Researcher: The target is a PRC-barrel domain-containing protein from Streptosporangiaceae.

Target sequence: MLPGRVLDVSALIDIAVAKTEYSRSIAAMCLFRGGGICIPATGLAAVLSISPISTQVELFELVTTPGVKIDDFTHGKVGEIAEILDGSRDITAGHVVWCARSTKWPILTDRGGELVQYDQHITIDPLP

Starting minibinder sequence: MKIKITKEELLDMYPDISDSFFISFSKALDEVLDDDGYIEVSEEELERLEKVFKLVEKWEKRNR

In silico complex, binder last:
């Protein structure tokens, strides 16, 4: 069985505007046969804030698809995310890493080299 | 109930999806083939796949 994926900001953008076909194909496989898709709410908010309405509609259709879960940024996880960040202000990176720890799924991202600095045990599925 | 289909049969069910998407998705399918080159799919999995591919079709039409 294919593991699910945690989607970083770059993967959400790749899905929404098809910079490549990679994120769409992996997401489709994860939803078809895998453990599903996890989207950190902080990353989703970041993408929506810079996206035209047509792209926002595409992302909303993705997140309402069965098997896709938005991981909320709740007070119960802020301490661990702050510990992951260790002085960084990059909240989306901290939240993405937290989701990867929680699900044990690879992160679909173009910044895997940066993310592993927060936690060397996470698995990266790099965008091409 | 599960059925066995080939990769080609599965991909032929959705002829309106772009060749570039199929090349990428076909590579991912190679990782889930059984020893005989078949994919076992349940009715639930086919329903999920249909929903996913309809989403992909919408994305491609909007991105032109």
């Amino acid at each position: 069985m294919l593991p699910g994926r945690v989607l970083d900001v770059s993967a959400l953008i790749d899905i929404a505007v098809a910079k490549t076909e990679y994120s769409r194909s992996i997401a489709a496989m994860c939803l078809f046969r895998g453990g599903g898709i996890c989207i950190p709410a902080t990353g989703l908010a970041a993408v929506l804030s810079i996206s035209p309405i047509s792209t926002q509609v595409e992302l909303f259709e993705l997140v309402t698809t069965p098997g896709v879960k938005i991981d909320d940024f709740t007070h119960g996880k802020v301490g661990e995310i702050a510990e992951i960040l260790d002085g960084s202000r990059d909240i989306t990176a901290g939240h993405v890493v937290w989701c990867a720890r929680s699900t044990k799924w690879p992160i679909l991202t173009d910044r895997g080299g940066e993310l592993v600095q927060y936690d060397q045990h996470i698995t990266i599925d790099p965008l091409p | 109930m599960k059925i066995k289909i080939t990769k080609e049969e599965l991909l032929d069910m959705y002829p309106d999806i772009s060749d570039s998407f199929f090349i990428s998705f076909s590579k991912a399918l190679d990782e889930v083939l059984d020893d005989d080159g078949y994919i076992e799919v349940s009715e639930e999995e086919l329903e999920r796949l249909e929903k996913v591919f309809k989403l992909v079709e919408k994305w491609e039409k909007r991105n032109r």

Modeller: All the structures and binding outcomes here are computed predictions, not measurements.

Researcher: What does p.Ile39Arg, in the binder's second strand, do?

Modeller: The modelled interface deteriorates. Binder Ile39 only grazes target Arg33, and the variant cannot be placed reliably on the target. An arginine here may bring two positive charges too close together.

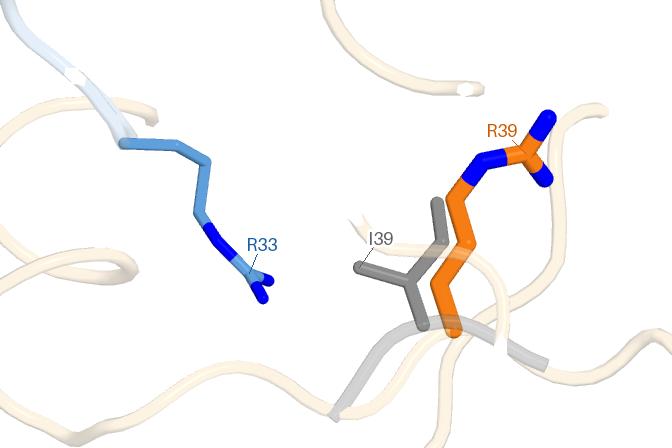
Binder p.Ile39Arg is overlaid on the earlier pose near target Arg33, with the old side chain gray, the new one orange and the target blue. Here and below, any dashes link polar atoms that lie close in one sampled model; the text counts only contacts that most of the models share.

Researcher: And p.Glu45Gln + p.Glu60Leu, both in the third helix?

Modeller: With this pair, the modelled interface deteriorates. Binder Glu45 lies against target Phe32 and Arg33, forming a salt bridge with the latter, while binder Glu60 sits near the like-charged target Glu21. The new contacts are uncertain, but giving up the salt bridge may outweigh any relief from repulsion.

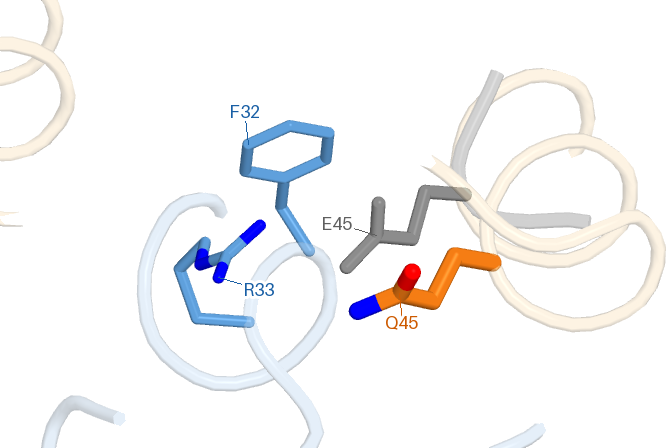
Binder p.Glu45Gln is shown with target Phe32 and Arg33.

Researcher: What about p.Arg48Ala in the same helix?

Modeller: The predicted interface deteriorates, leaving no dependable pose. Binder Arg48 donates hydrogen bonds to the backbone of target Leu31 and Phe32. Alanine's methyl group cannot, which plausibly matters in this design.

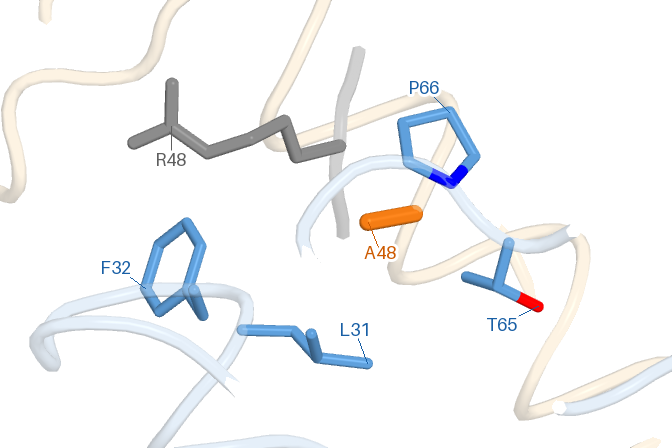
Binder p.Arg48Ala appears with target Leu31, Phe32, Thr65 and Pro66.

Researcher: How does p.Phe25Arg fare in the second helix?

Modeller: It makes the modelled interface deteriorate. Binder Phe25 rests on target Ser25, Ala28 and Met29. Where the arginine would settle is unclear, but its charge probably suits this largely nonpolar patch poorly.

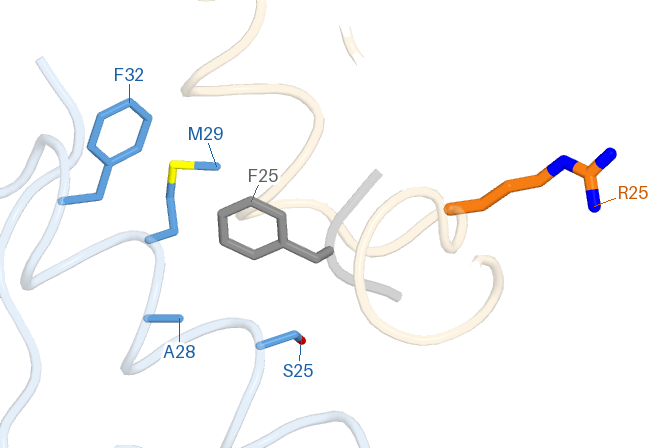
Binder p.Phe25Arg is overlaid on the earlier pose beside target Ser25, Ala28 and Met29.

Researcher: What happens with p.Leu55Ser + p.Glu60Leu?

Modeller: The modelled interface deteriorates, and the binder's placement becomes uncertain. In its third helix, Leu55 contacts target Glu61 and Leu62. A small, polar serine may sacrifice that packing, though its effect cannot be separated from removing the charge near target Glu21.

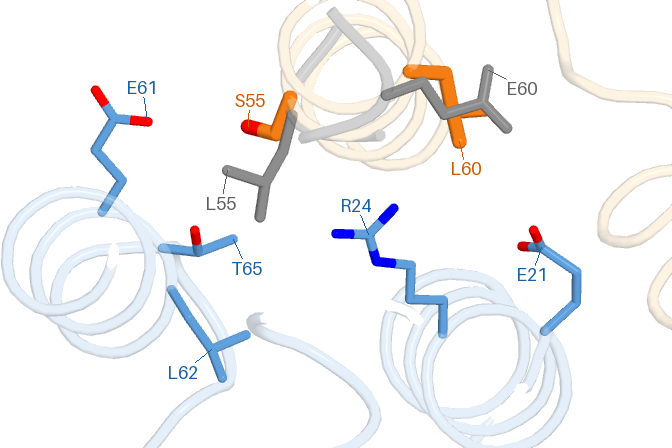
Binder p.Leu55Ser + p.Glu60Leu is overlaid on the earlier pose near target Glu21, Glu61 and Leu62.

Researcher: And p.Phe25Leu + p.Glu45Arg?

Modeller: Here too the predicted interface deteriorates. Leucine offers less surface than the ring lying on target Ala28 and Met29, and arginine turns the salt-bridge partner of target Arg33 into a like charge. Either could hurt, and there is no trustworthy pose to consult.

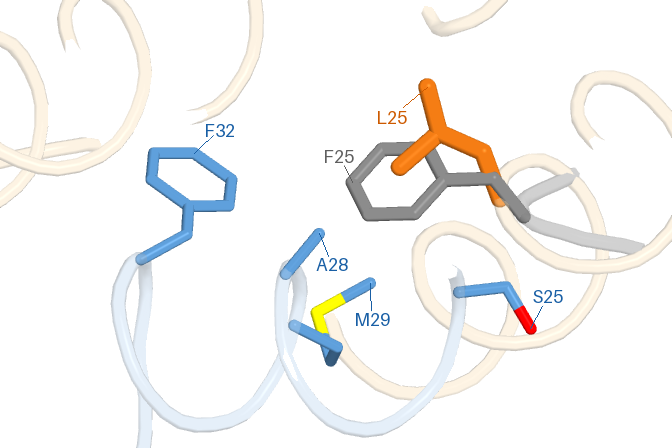
Binder p.Phe25Leu is overlaid on the earlier pose beside target Ser25, Ala28 and Met29.

Researcher: What does p.Glu40Asp do in the second strand?

Modeller: The modelled interface holds about steady, so the starting design remains the running best. Both residues make a backbone hydrogen bond with target Arg33, which seems indifferent to shortening the acidic side chain.

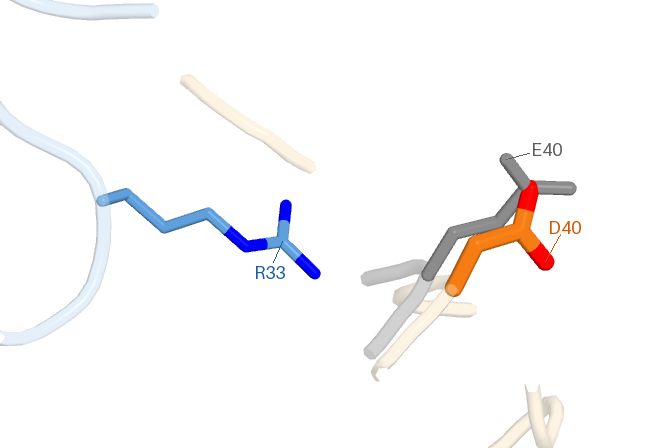
Binder p.Glu40Asp is shown with target Arg33.

Researcher: How about p.Phe25Ile + p.Glu31Asp, both in the second helix?

Modeller: The computed interface deteriorates, with no clear docking position. Binder Glu31 has no lasting target contact, so suspicion falls on the branched isoleucine, which may cover target Ala28 and Met29 less well than a flat ring. The pair does not prove that.

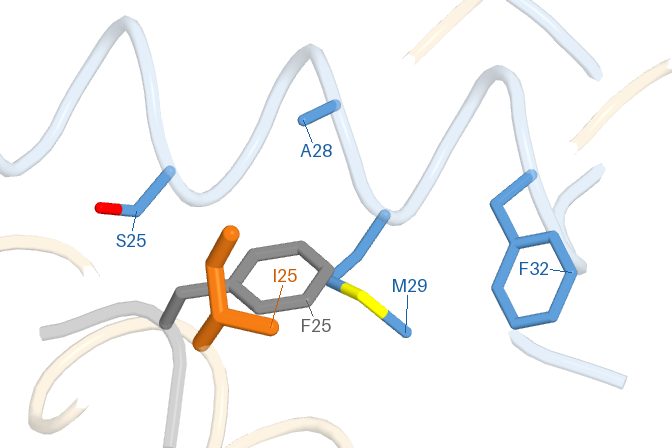
Binder p.Phe25Ile appears with target Ser25, Ala28, Met29 and Phe32.

Researcher: And p.Phe25Leu + p.Glu40Trp?

Modeller: This variant's modelled interface deteriorates. It removes the binder's Phe25 ring and adds bulk where binder Glu40 makes its backbone hydrogen bond with target Arg33. The resulting geometry is unresolved, so neither edit can be singled out.

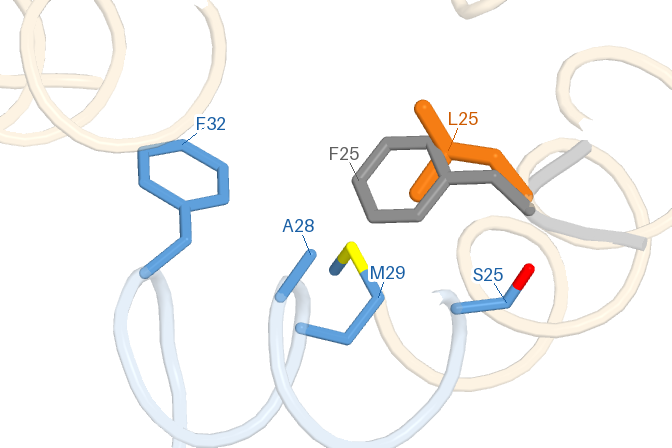
Binder p.Phe25Leu is shown with target Ser25, Ala28, Met29 and Phe32.

Researcher: What comes of p.Glu31Gln + p.Glu45Gln?

Modeller: The modelled interface deteriorates. Of these binder residues, only Glu45 steadily touches the target. Glutamine keeps its size but lacks the charge to pair with target Arg33, a plausible cause that the uncertain pose cannot confirm.

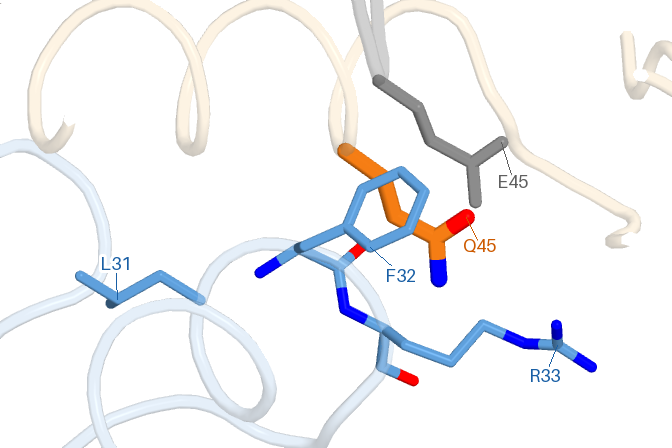
Binder p.Glu45Gln appears with target Leu31, Phe32 and Arg33.

Researcher: What about the neighbouring edits p.Ser24Leu + p.Phe25Tyr?

Modeller: Together they make the predicted interface deteriorate, and no reliable arrangement emerges. Binder Ser24 touches target Glu21 and hydrogen-bonds to target Ser25. Leucine removes the binder serine's hydroxyl, while tyrosine adds one at a mostly nonpolar patch, and either might be costly.

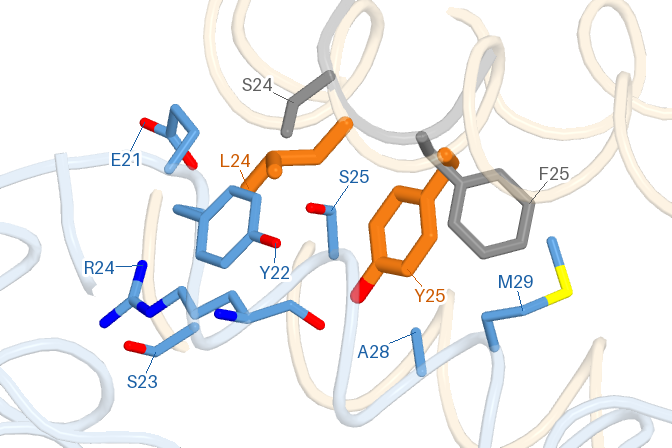
Binder p.Ser24Leu + p.Phe25Tyr is overlaid on the earlier pose near target Glu21, Ser25, Ala28 and Met29.

Researcher: And p.Val32Gln in the second helix?

Modeller: The modelled interface improves, and this variant becomes the running best. Binder Val32 has no consistent target contact, whereas glutamine lies against target Arg33. Its longer, polar side chain probably reaches the arginine more easily.

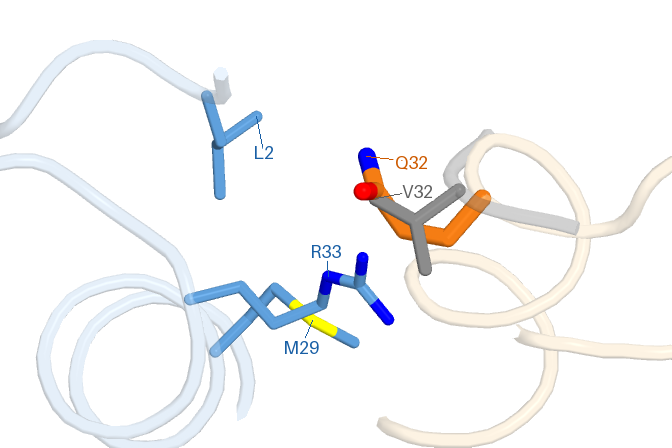
Binder p.Val32Gln is shown with target Leu2, Met29 and Arg33.

Researcher: On that background, what does p.Phe21Arg + p.Leu55Tyr do?

Modeller: The modelled interface deteriorates sharply. In the running best, binder Phe21 in the second helix meets target Arg24 and Ser25, and binder Leu55 meets target Glu61 and Thr65. The variant has no credible placement. Repulsion from target Arg24 and crowding by tyrosine are both possible causes.

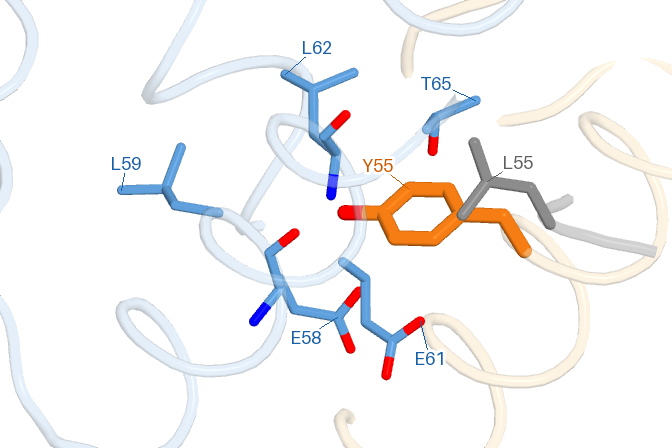
Binder p.Leu55Tyr is overlaid on the earlier pose near target Glu61, Leu62 and Thr65.

Researcher: How does p.Trp59Arg fare in the third helix?

Modeller: The predicted interface deteriorates. Binder Trp59 contacts target Ile15, Arg24 and Leu62. Arginine instead hydrogen-bonds to the backbone of target Ala16 and forms a salt bridge with target Glu58. Binder Glu60 gains a salt bridge to target Arg24, but binder Gln32 and Arg62 lose their packing against target Arg33 and Glu58, respectively. The new polar contacts apparently fail to repay the lost packing.

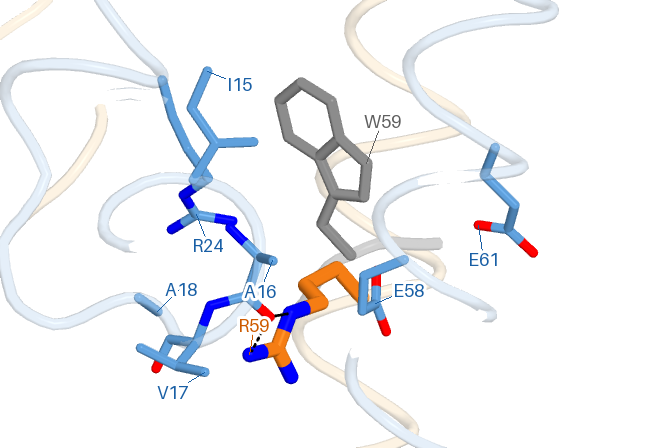
Binder p.Trp59Arg appears with target Ile15, Ala16, Arg24 and Glu58.

Researcher: And p.Ala28Leu + p.Arg48Asn?

Modeller: With these, the modelled interface improves, and both join the running best. In the second helix, binder Ala28 touches only target Met29, while leucine also reaches target Ser25 and Ile26, probably filling spare room. Binder Asn48 keeps the hydrogen bond to the backbone of target Phe32 and also rests against that residue.

Elsewhere, binder Glu45 gains packing with target Arg33, and binder Glu60 no longer sits near target Glu21. Binder Ser20 and Trp59 lose packing with target Glu21 and Leu62, respectively. Neither edit can take sole credit.

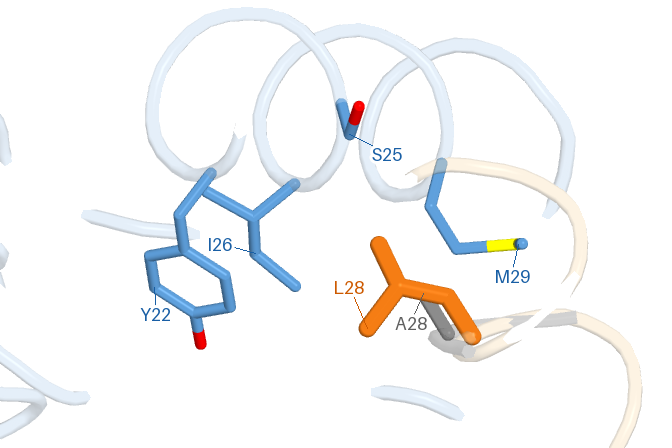
Binder p.Ala28Leu is shown with target Tyr22, Ser25, Ile26 and Met29.

Researcher: What happens with p.Trp59Ile?

Modeller: The computed interface improves, so the edit is carried forward. Tryptophan contacts target Ile15 and Arg24, whereas isoleucine contacts target Ile15, Ala18 and Glu58. Binder Glu60 now packs and forms a salt bridge with target Arg24, and binder Ser20 regains its packing. However, binder Asn48 loses its contacts with target Phe32, and binder Glu45 its packing with target Arg33.

Since the arginine variant also gains the Glu60 salt bridge, the likelier advantage is a compact hydrophobic side chain beside target Ile15.

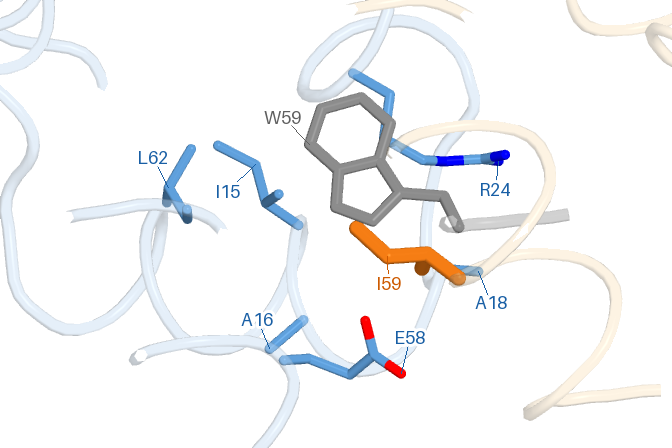
Binder p.Trp59Ile appears with target Ile15, Ala18, Arg24 and Glu58.

Researcher: What about p.Val52Tyr + p.Lys58Tyr, both in the third helix?

Modeller: The modelled interface deteriorates severely. Binder Tyr52 retains valine's contacts with target Ala28 and Leu31 and adds a hydrogen bond to the backbone of target Arg24. Binder Tyr58 trades lysine's salt bridge with target Glu61 for packing against target Glu58.

Although binder Leu29 and Arg62 gain contacts, binder Phe25, Ile39 and Ile59 lose theirs with target Ser25, Arg33 and Ala18, respectively. The bulky rings may be shifting the wider fit.

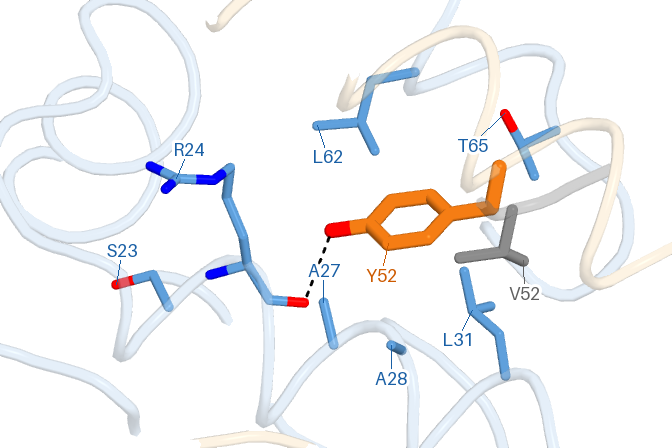
Binder p.Val52Tyr is shown with target Arg24, Ala28 and Leu31.

Researcher: And p.Glu40Asp + p.Phe53Leu?

Modeller: The modelled interface improves, making this the running best. Binder Asp40 preserves the backbone hydrogen bond with target Arg33. In the third helix, binder Phe53 just brushes target Ala28, and leucine makes no persistent contact. Binder Leu10 also loses contact with target Phe32. These changes do not explain the gain.

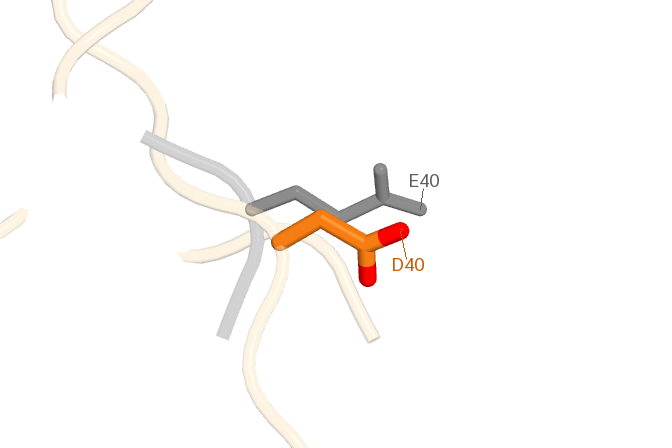
Binder p.Glu40Asp is shown with no target residue close enough to draw.

Researcher: What does p.Ser20Asp + p.Lys58Arg do?

Modeller: The predicted interface deteriorates, and neither edit is kept. In the second helix, binder Ser20 hydrogen-bonds to target Glu21. Aspartate still touches that residue but replaces the bond with a like charge. This may outweigh the salt bridge from binder Arg58 to target Glu61, which lysine only skims in the running best. Binder Val56 also gains contact with target Arg24, while binder Asn63 loses contact with target Ala18.

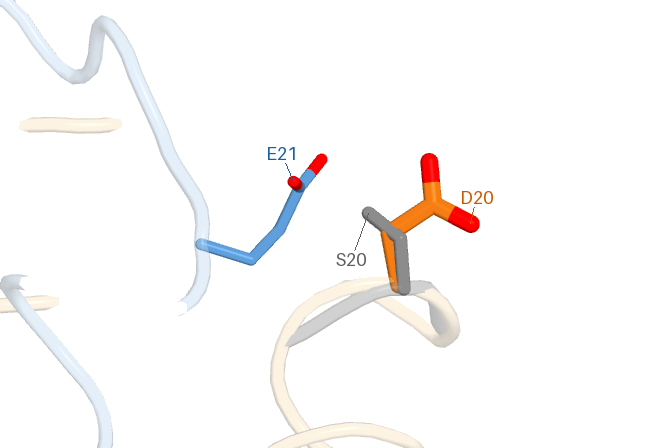
Binder p.Ser20Asp appears with target Glu21.

Researcher: Which design is best overall?

Modeller: It carries p.Ala28Leu + p.Val32Gln + p.Glu40Asp + p.Arg48Asn + p.Phe53Leu + p.Trp59Ile. Its modelled interface improves greatly on the start and is predicted with confidence.

Its sequence is: MKIKITKEELLDMYPDISDSFFISFSKLLDEQLDDDGYIDVSEEELENLEKVLKLVEKIEKRNR

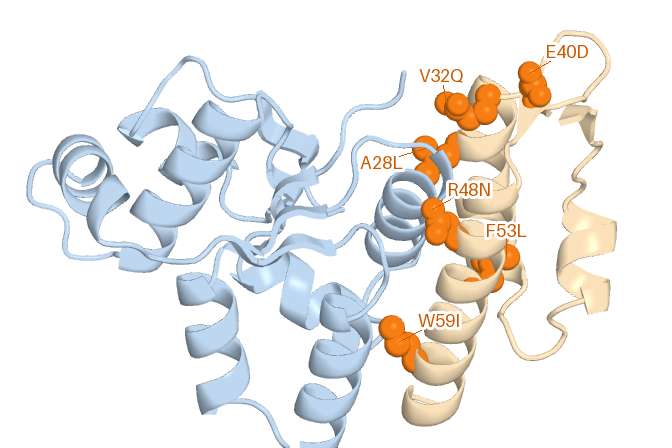
The whole final complex shows the target in pale blue and the binder in pale orange, with side chains that differ from the start as orange spheres.

Researcher: What does this target want from a binder?

Modeller: The predictions favor a hydrophobic face against the target helix that runs through Ser25, Ala28, Met29 and Phe32. Binder Phe21, Phe25, Leu28, Leu29 and Val52 supply much of it, with binder Ile39, Val41 and Leu49 around target Phe32. Every variant replacing binder Phe25 fares worse, although only arginine appears without a second edit. Nearby, binder Leu55 covers target Leu62, and binder position 59 does better beside target Ile15 with isoleucine than with tryptophan or arginine.

Around that face, the predictions favor matched polar partners. Binder Ser20 and Ser24 hydrogen-bond to target Glu21 and Ser25, and binder Gln32 and acidic Glu45 engage target Arg33. Binder Glu60 and Arg62 form salt bridges with target Arg24 and Glu58, respectively.

They argue against burying charge in the nonpolar contacts or placing arginine beside target Arg33. More tentatively, because the evidence comes from paired edits, they disfavor an acid beside target Glu21 and bulky rings at binder positions 52 and 58. An extra salt bridge or hydrogen bond does not ensure better predicted binding when the surrounding packing suffers.